# Nanobody substitutions against a PqqD family protein

The target is a PqqD family protein from unclassified Candidatus Omnitrophota.

Target sequence: MDNLSKVYKKSESIIEREIEGEMILIPMLSDTVDLEKGLFLTLNETAKEIWRRIDGKRKVLDIVEDLESIYEADKDDLMLDVVGLFEELIEREMVLEVGIERIETIYDGK

Starting nanobody, numbered sequentially along its chain: QVQLVESGGGLVQPGRSLRLSCAASGYSFSRNSMAWYRQAPGKQRELVASITSGGRTNYADSVKGRFTISRDNGKNTVYLQMNSLKPEDTAVYYCNVILLNYWGQGTQVTVSS

Structure prediction before any mutation:
Amino acid sequence: MDNLSKVYKKSESIIEREIEGEMILIPMLSDTVDLEKGLFLTLNETAKEIWRRIDGKRKVLDIVEDLESIYEADKDDLMLDVVGLFEELIEREMVLEVGIERIETIYDGK
Amino acid sequence: QVQLVESGGGLVQPGRSLRLSCAASGYSFSRNSMAWYRQAPGKQRELVASITSGGRTNYADSVKGRFTISRDNGKNTVYLQMNSLKPEDTAVYYCNVILLNYWGQGTQVTVSS
């Protein structure tokens, strides 16, 4: 369960469409076979709120804790659901892990 | 390609039992929470029961104590044991991958004397 301490950002190749309260994530056609992996994904209302909180800065655990303050759900259940969603998003290449090297490079500046 | 196939529905008398099954494929079944929903004619689809990837369960108030959701990660299958069935349980029952809007075709449950 290493996802909880990691930070993710949305892939720039994903188009978001909101239709009648549902959010649909659509991979952009580029120059690759990503269409096979990037079939659209329809998010329910809760998954939409998880997706909205993927900002390249928050840890997955921070997203869980923010949602805990909004929903009357058991924290452990919410944590499992959020982790499960991230595993699907990662498999479909809809999110990218923000690497520690970028932070280290900024600080080293040299 | 997520695929969900519900089965086990039928016509039964009040007070009897049914067990629904949902065979799942095309995603990480063991890592995703599953749910059963139902939809009666002319009504909106409503949550009946859910089960997390860790096995924790939740139920709608109308079915607590009568219905039991369970999962078998080795068979990629989620179940709904429905006891003490009432006419108001009549609906098409759908399984669903929680947070993802993937749905099976549904299985009809009719409770009638």
């Amino acid at each position: 369960m290493d996802n909880l301490s990691k930070v993710y950002k949305k892939s720039e190749s994903i188009i978001e469409r909101e239709i009648e309260g549902e959010m649909i994530l659509i991979p952009m056609l580029s120059d690759t076979v990503d269409l096979e992996k990037g079939l659209f994904l329809t998010l329910n209302e809760t998954a939409k709120e998880i997706w909205r909180r993927i900002d390249g800065k928050r840890k997955v655990l921070d997203i869980v804790e923010d949602l805990e303050s909004i929903y009357e759900a058991d924290k452990d259940d919410l944590m499992l659901d959020v982790v499960g969603l991230f595993e699907e998003l990662i498999e479909r290449e809809m999110v990218l892990e923000v690497g520690i090297e970028r932070i280290e490079t900024i600080y080293d500046g040299k | 390609q997520v695929q969900l196939v519900e089965s086990g529905g039928g016509l039964v008398q009040p007070g009897r039992s049914l067990r629904l099954s949902c065979a799942a494929s095309g995603y990480s079944f063991s890592r995703n929470s599953m749910a059963w929903y139902r939809q009666a004619p002319g009504k909106q689809r409503e949550l009946v029961a859910s089960i997390t990837s860790g096995g924790r369960t939740n139920y709608a108030d109308s079915v607590k104590g009568r219905f039991t959701i369970s999962r078998d990660n080795g068979k990629n299958t989620v179940y709904l044991q429905m006891n003490s069935l009432k006419p108001e349980d009549t609906a098409v029952y759908y399984c669903n991958v929680i947070l993802l809007n993937y749905w099976g075709q549904g299985t009809q449950v009719t409770v009638s004397s």

All structures and binding effects here are computed rather than measured.

## CDR1 and CDR3 at the target's helices

Trial 1. Modeling suggests that, upon p.Ser33His, the binder loses affinity. In CDR1, Ser33 hydrogen-bonds to target Asp81, whereas the histidine variant cannot be placed reliably. A ring may be too bulky where a small hydroxyl fits. The starting design remains the reference, the best so far.

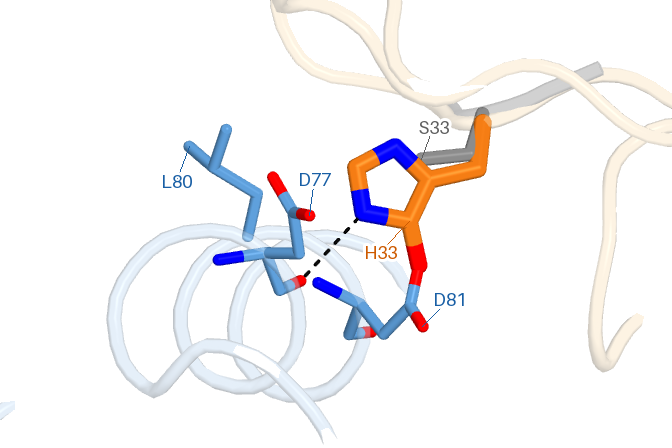
Binder p.Ser33His, with the old side chain gray, the new one orange, and target Asp77, Leu80 and Asp81 blue. Only one of the repeated predictions is pictured each time, with dashes for its possible hydrogen bonds; only those that persist from model to model count as bonds in the text.

Trial 2. Calculations indicate that p.Tyr27Asn with p.Leu99Gly strongly disfavors complex formation. CDR1's Tyr27 only grazes target Glu88, but CDR3's Leu99 nestles against target Thr46, Ala47, Asp81 and Leu85 and shares a backbone hydrogen bond with Asn44. No dependable complex emerges. Removing the leucine side chain is the likelier cause, though the substitutions are not separated.

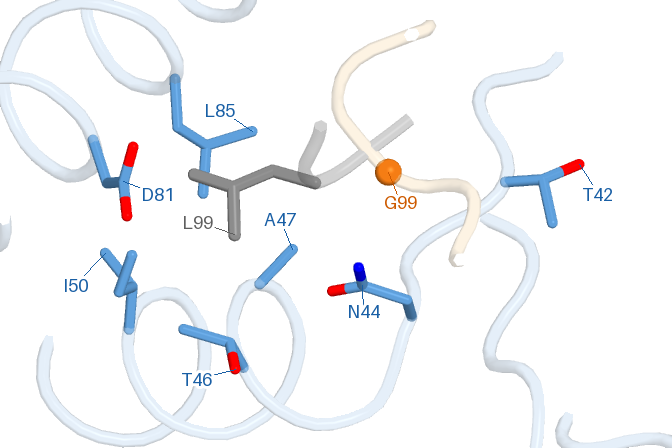
Binder p.Leu99Gly with target Asn44, Thr46, Ala47 and Leu85.

Trial 3. Entry for p.Leu99His: a predicted regression from the reference. The binding geometry becomes uncertain. Polar histidine probably suits the nonpolar surface of target Ala47 and Leu85 less well than leucine does.

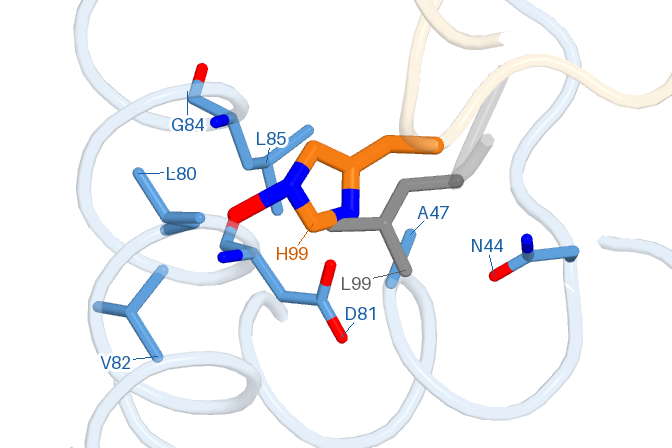
Binder p.Leu99His with target Ala47, Asp81 and Leu85.

Trial 4. The CDR3 substitution p.Ile98Trp likely favors complex formation in the model. Isoleucine hardly reaches target Asp81. Tryptophan lies against both Thr46 and Asp81 and adds a backbone hydrogen bond to target Asn44, so its broad ring appears to span a gap between the helices. This variant becomes the reference.

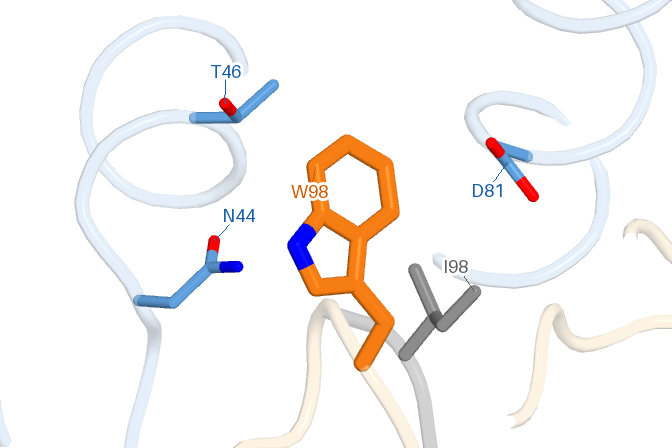
Binder p.Ile98Trp with target Asn44, Thr46 and Asp81.

Trial 5. With p.Trp98Leu and p.Tyr102Gln, the predicted interaction is undermined. Binder Leu98 keeps the backbone bond to target Asn44 but loses the packing against Thr46 and Asp81. Farther along CDR3, Tyr102 rests on target Leu41, whereas glutamine merely brushes Thr42. Either lost ring could matter.

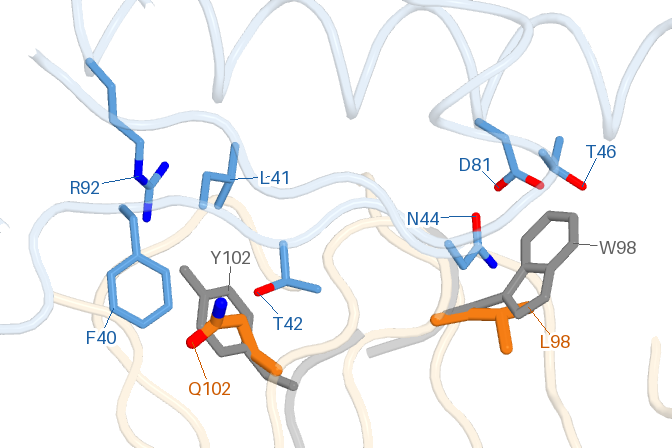
Binder p.Trp98Leu and p.Tyr102Gln with target Leu41, Thr42, Thr46 and Asp81.

Trial 6. Adding p.Leu100Tyr is expected to make binding weaker. In the reference, CDR3's Leu100 sits against target Leu41 and Glu88; with tyrosine, the binder's placement is unresolved. The longer, more rigid side chain may not fit between the target's strand and helix.

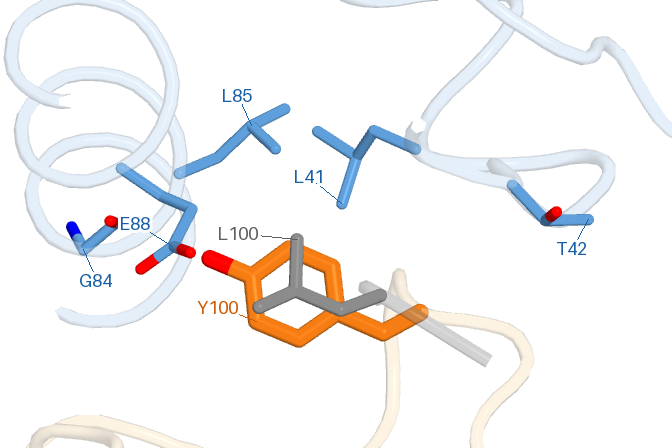
Binder p.Leu100Tyr with target Leu41, Leu85 and Glu88.

Trial 7. Modeling suggests that, upon p.Ser28Arg and p.Leu99Asn, the binder loses much of its affinity. CDR1's Ser28 makes a backbone hydrogen bond to target Glu88, and binder Leu99 contacts target Thr46, Ala47 and Asp81. The variant has no trustworthy structure to compare. Burying a polar amide at 99 is plausibly costly, but the arginine may contribute.

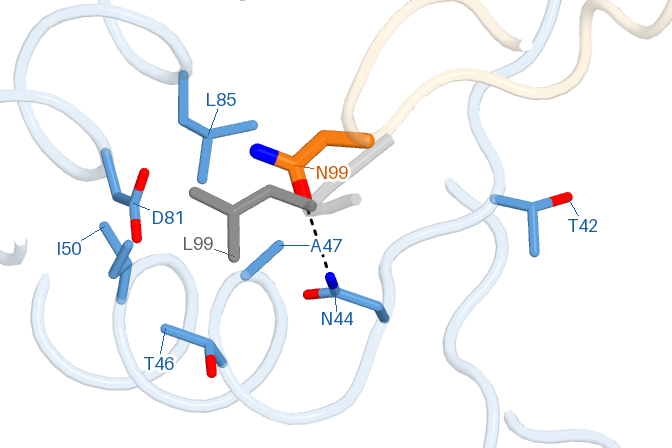
Binder p.Leu99Asn with target Asn44, Thr46, Ala47 and Asp81.

Trial 8. Calculations indicate that p.Leu99Val strongly disfavors complex formation. The model settles on no clear arrangement. Valine is nonpolar too, but shorter and branched nearer the backbone, suggesting that the site around target Thr46 and Ala47 needs leucine's reach and shape.

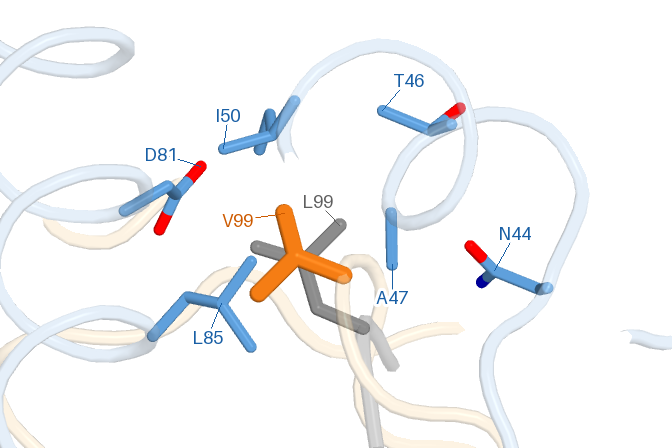
Binder p.Leu99Val with target Thr46, Ala47, Ile50 and Leu85.

## CDR1 around target Glu87

Trial 9. Entry for p.Arg31Glu with p.Ser33Asn: a large predicted regression. In the reference, binder Arg31 forms a salt bridge with target Glu87, and binder Ser33 bonds to target Asp81. The new contacts cannot be assigned. Glutamate may be repelled by this acidic helix, and asparagine may crowd serine's site.

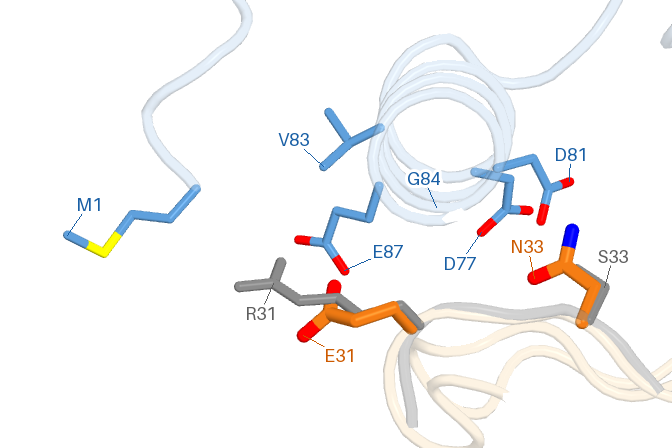
Binder p.Arg31Glu and p.Ser33Asn, overlaid on the earlier design's pose, with target Asp81 and Glu87.

Trial 10. Combining p.Gly26Leu and p.Arg31Thr likely disfavors the modelled complex. Binder position 26 trades a glancing contact with target Arg92 for one with Glu88. Threonine hydrogen-bonds to target Glu87 but lacks arginine's salt bridge and packing, while binder Leu100 loses its packing against target Glu88. Reduced coverage of the helix may explain the result, though neither substitution is tested alone.

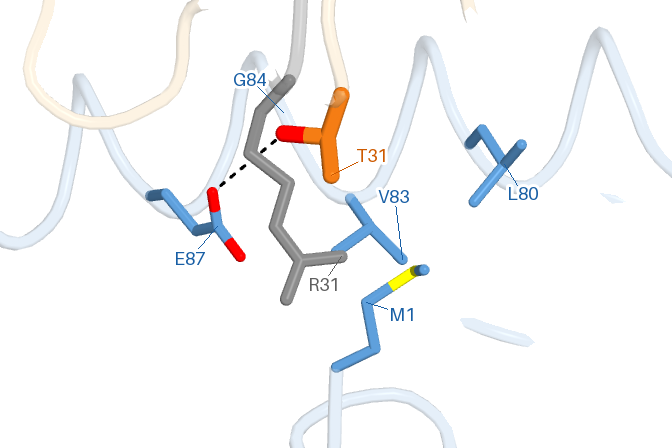
Binder p.Arg31Thr with target Leu80, Gly84 and Glu87.

## CDR3 around target Asn44

Trial 11. Due to p.Leu99Tyr, the computed interaction is severely undermined. Leucine's backbone bond to target Asn44 and its neighboring packing give way to an undefined binding mode. Tyrosine probably overfills the space beside target Ala47 and Asp81.

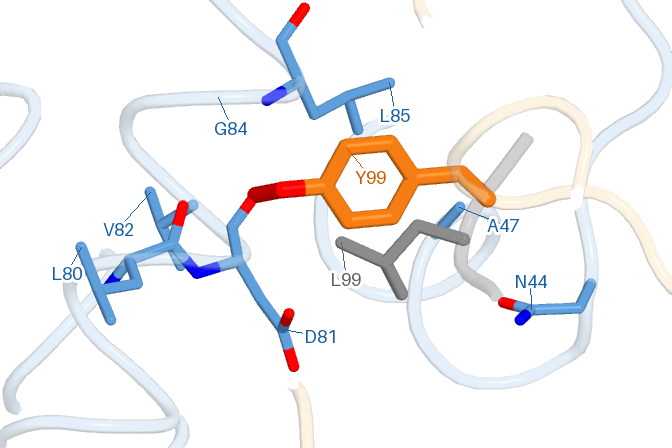
Binder p.Leu99Tyr with target Asn44, Ala47, Asp81 and Leu85.

Trial 12. Adding p.Trp98Leu alone is expected to make binding much weaker. Without the ring that covers target Thr46 and Asp81, no convincing complex is found. The same substitution costs less alongside p.Tyr102Gln in trial 5, a difference the contacts do not explain.

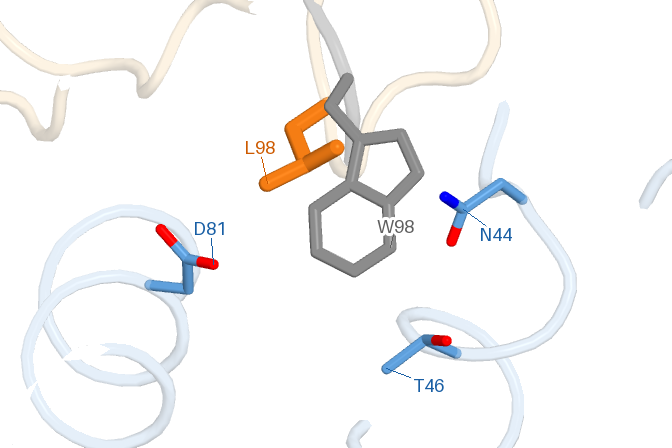
Binder p.Trp98Leu with target Asn44, Thr46 and Asp81.

Trial 13. Modeling suggests that, upon p.Trp98His, the binder loses affinity. Histidine only skims target Asn44 and Asp81, without tryptophan's backbone bond or packing. A small aromatic ring seems insufficient, and the reference still carries only p.Ile98Trp.

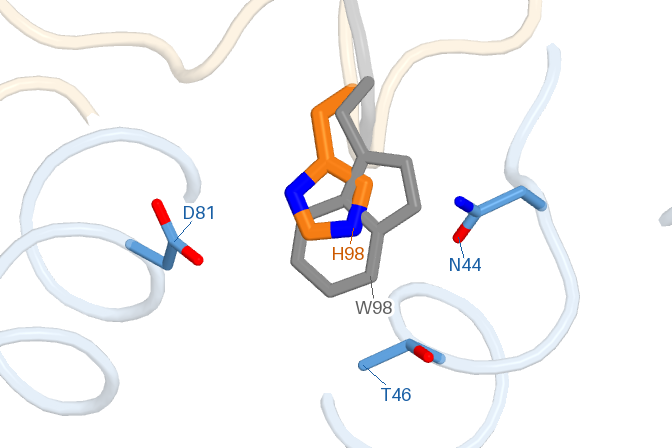
Binder p.Trp98His with target Asn44, Thr46 and Asp81.

## The target's strands and the helix facing CDR1

Trial 14. Calculations indicate that p.Arg31Leu with p.Asn101Ser favors complex formation. Binder Leu31 still leans on target Glu87 without a salt bridge, so that charge pair appears dispensable. In CDR3, Ser101 preserves asparagine's hydrogen bond to target Glu22 and contact with Thr42, and adds packing against Asn44, perhaps because it sits closer. Neither substitution can take sole credit, and both enter the reference.

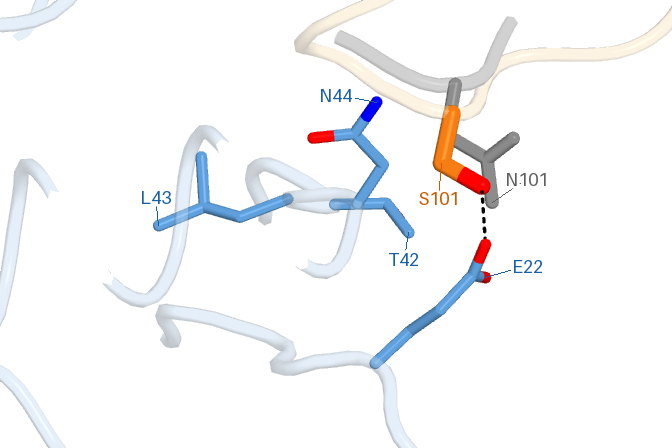
Binder p.Asn101Ser with target Glu22, Thr42 and Asn44.

Trial 15. Entry for p.Tyr27Gln with p.Tyr102Val: a large predicted regression from the reference. Binder position 27 stays peripheral. Binder Tyr102 bonds to the backbone of target Phe40 and covers Leu41, whereas valine holds no lasting contact. Binder Gly26 and Ser28 also lose backbone bonds to target Arg92 and Glu88, although binder Leu99 gains target Ile50. Both substitutions may contribute, since Tyr27 could support CDR1's shape.

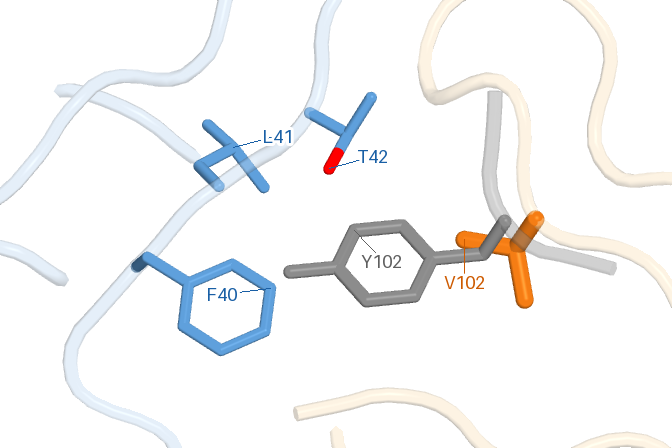
Binder p.Tyr102Val with target Phe40, Leu41 and Thr42.

Trial 16. In the model, p.Asn32Phe likely favors complex formation. CDR1's Asn32 scarcely meets target Gly84 and Glu88, while phenylalanine presses against both and Leu85. Glycine's lack of a side chain plausibly leaves a hollow for the ring. Binder Leu99 gains target Ile50 and binder Tyr102 bonds to the backbone of target Thr42, though binder Trp98 loses its bond to target Asn44. The substitution is carried forward.

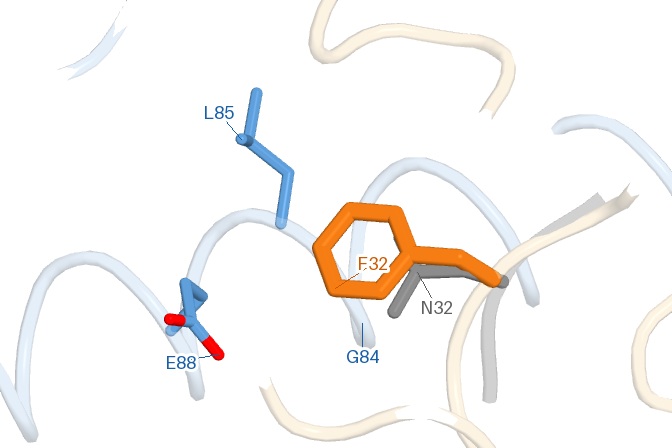
Binder p.Asn32Phe with target Gly84, Leu85 and Glu88.

## CDR2 around target Asp77

Trial 17. With p.Ser53Gly and p.Gly54Tyr, the predicted interaction is reinforced. Both original residues make only faint contact with target Leu80, as does the new Gly53, but Tyr54 spreads over target Asp76, Asp77 and Leu80. Binder Leu31 now reaches that leucine too, and binder Ser33 and Thr52 gain hydrogen bonds to target Asp81 and Asp77, respectively. The ring may supply surface while glycine lets the loop adjust, but their roles are not isolated. Both are kept.

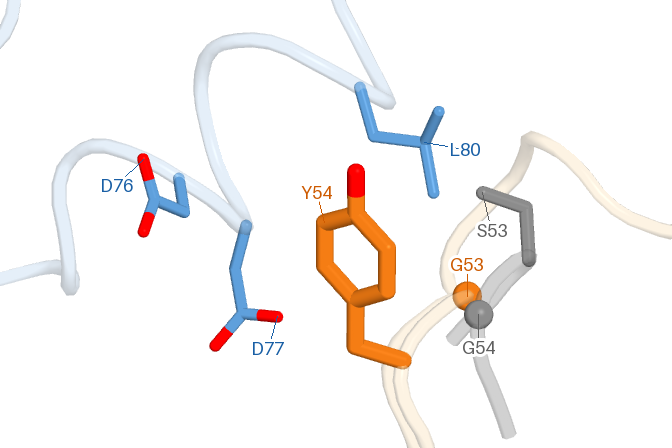
Binder p.Gly54Tyr and p.Ser53Gly with target Asp76, Asp77 and Leu80.

## The whole interface

The best design overall carries p.Arg31Leu, p.Asn32Phe, p.Ser53Gly, p.Gly54Tyr, p.Ile98Trp and p.Asn101Ser, and is predicted to bind far better than the start.

Final sequence: QVQLVESGGGLVQPGRSLRLSCAASGYSFSLFSMAWYRQAPGKQRELVASITGYGRTNYADSVKGRFTISRDNGKNTVYLQMNSLKPEDTAVYYCNVWLLSYWGQGTQVTVSS

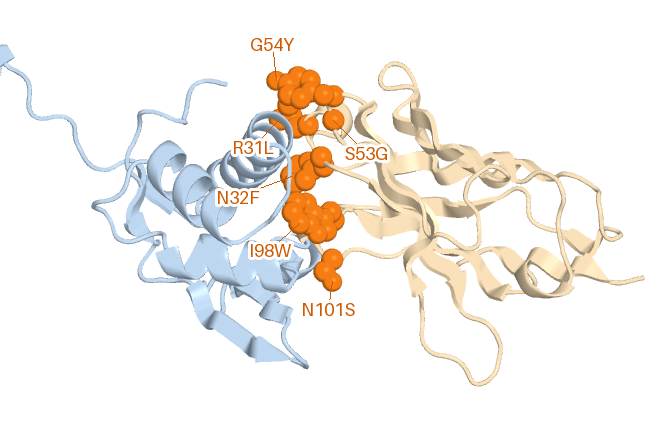
The final complex, with the target pale blue, the binder pale orange and side chains that differ from the start as orange spheres.

The predictions favor a CDR3 anchored by a large aromatic at 98 and leucine at 99, which fits among target Thr46, Ala47, Ile50, Asp81 and Leu85. Beside them, binder Leu100, a small hydrogen-bonding residue at 101 and Tyr102 engage the target's strands and adjoining loop.

Along the acidic helix, they favor nonpolar and aromatic coverage: binder Phe32 and, on evidence from paired substitutions, Leu31 and Tyr54 next to Gly53. Polar contacts complement this packing. The binder's small Ser33 bonds to target Asp81, and its Thr52 and Arg56, neither varied here, engage target Asp77, with the arginine also bridging to Asp74.

The predictions argue against shrinking binder residue 98, making 99 shorter, bulkier or polar, and enlarging 33 or 100. More tentatively, they discourage an acidic residue at 31 and the removal of tyrosine at 27 or 102.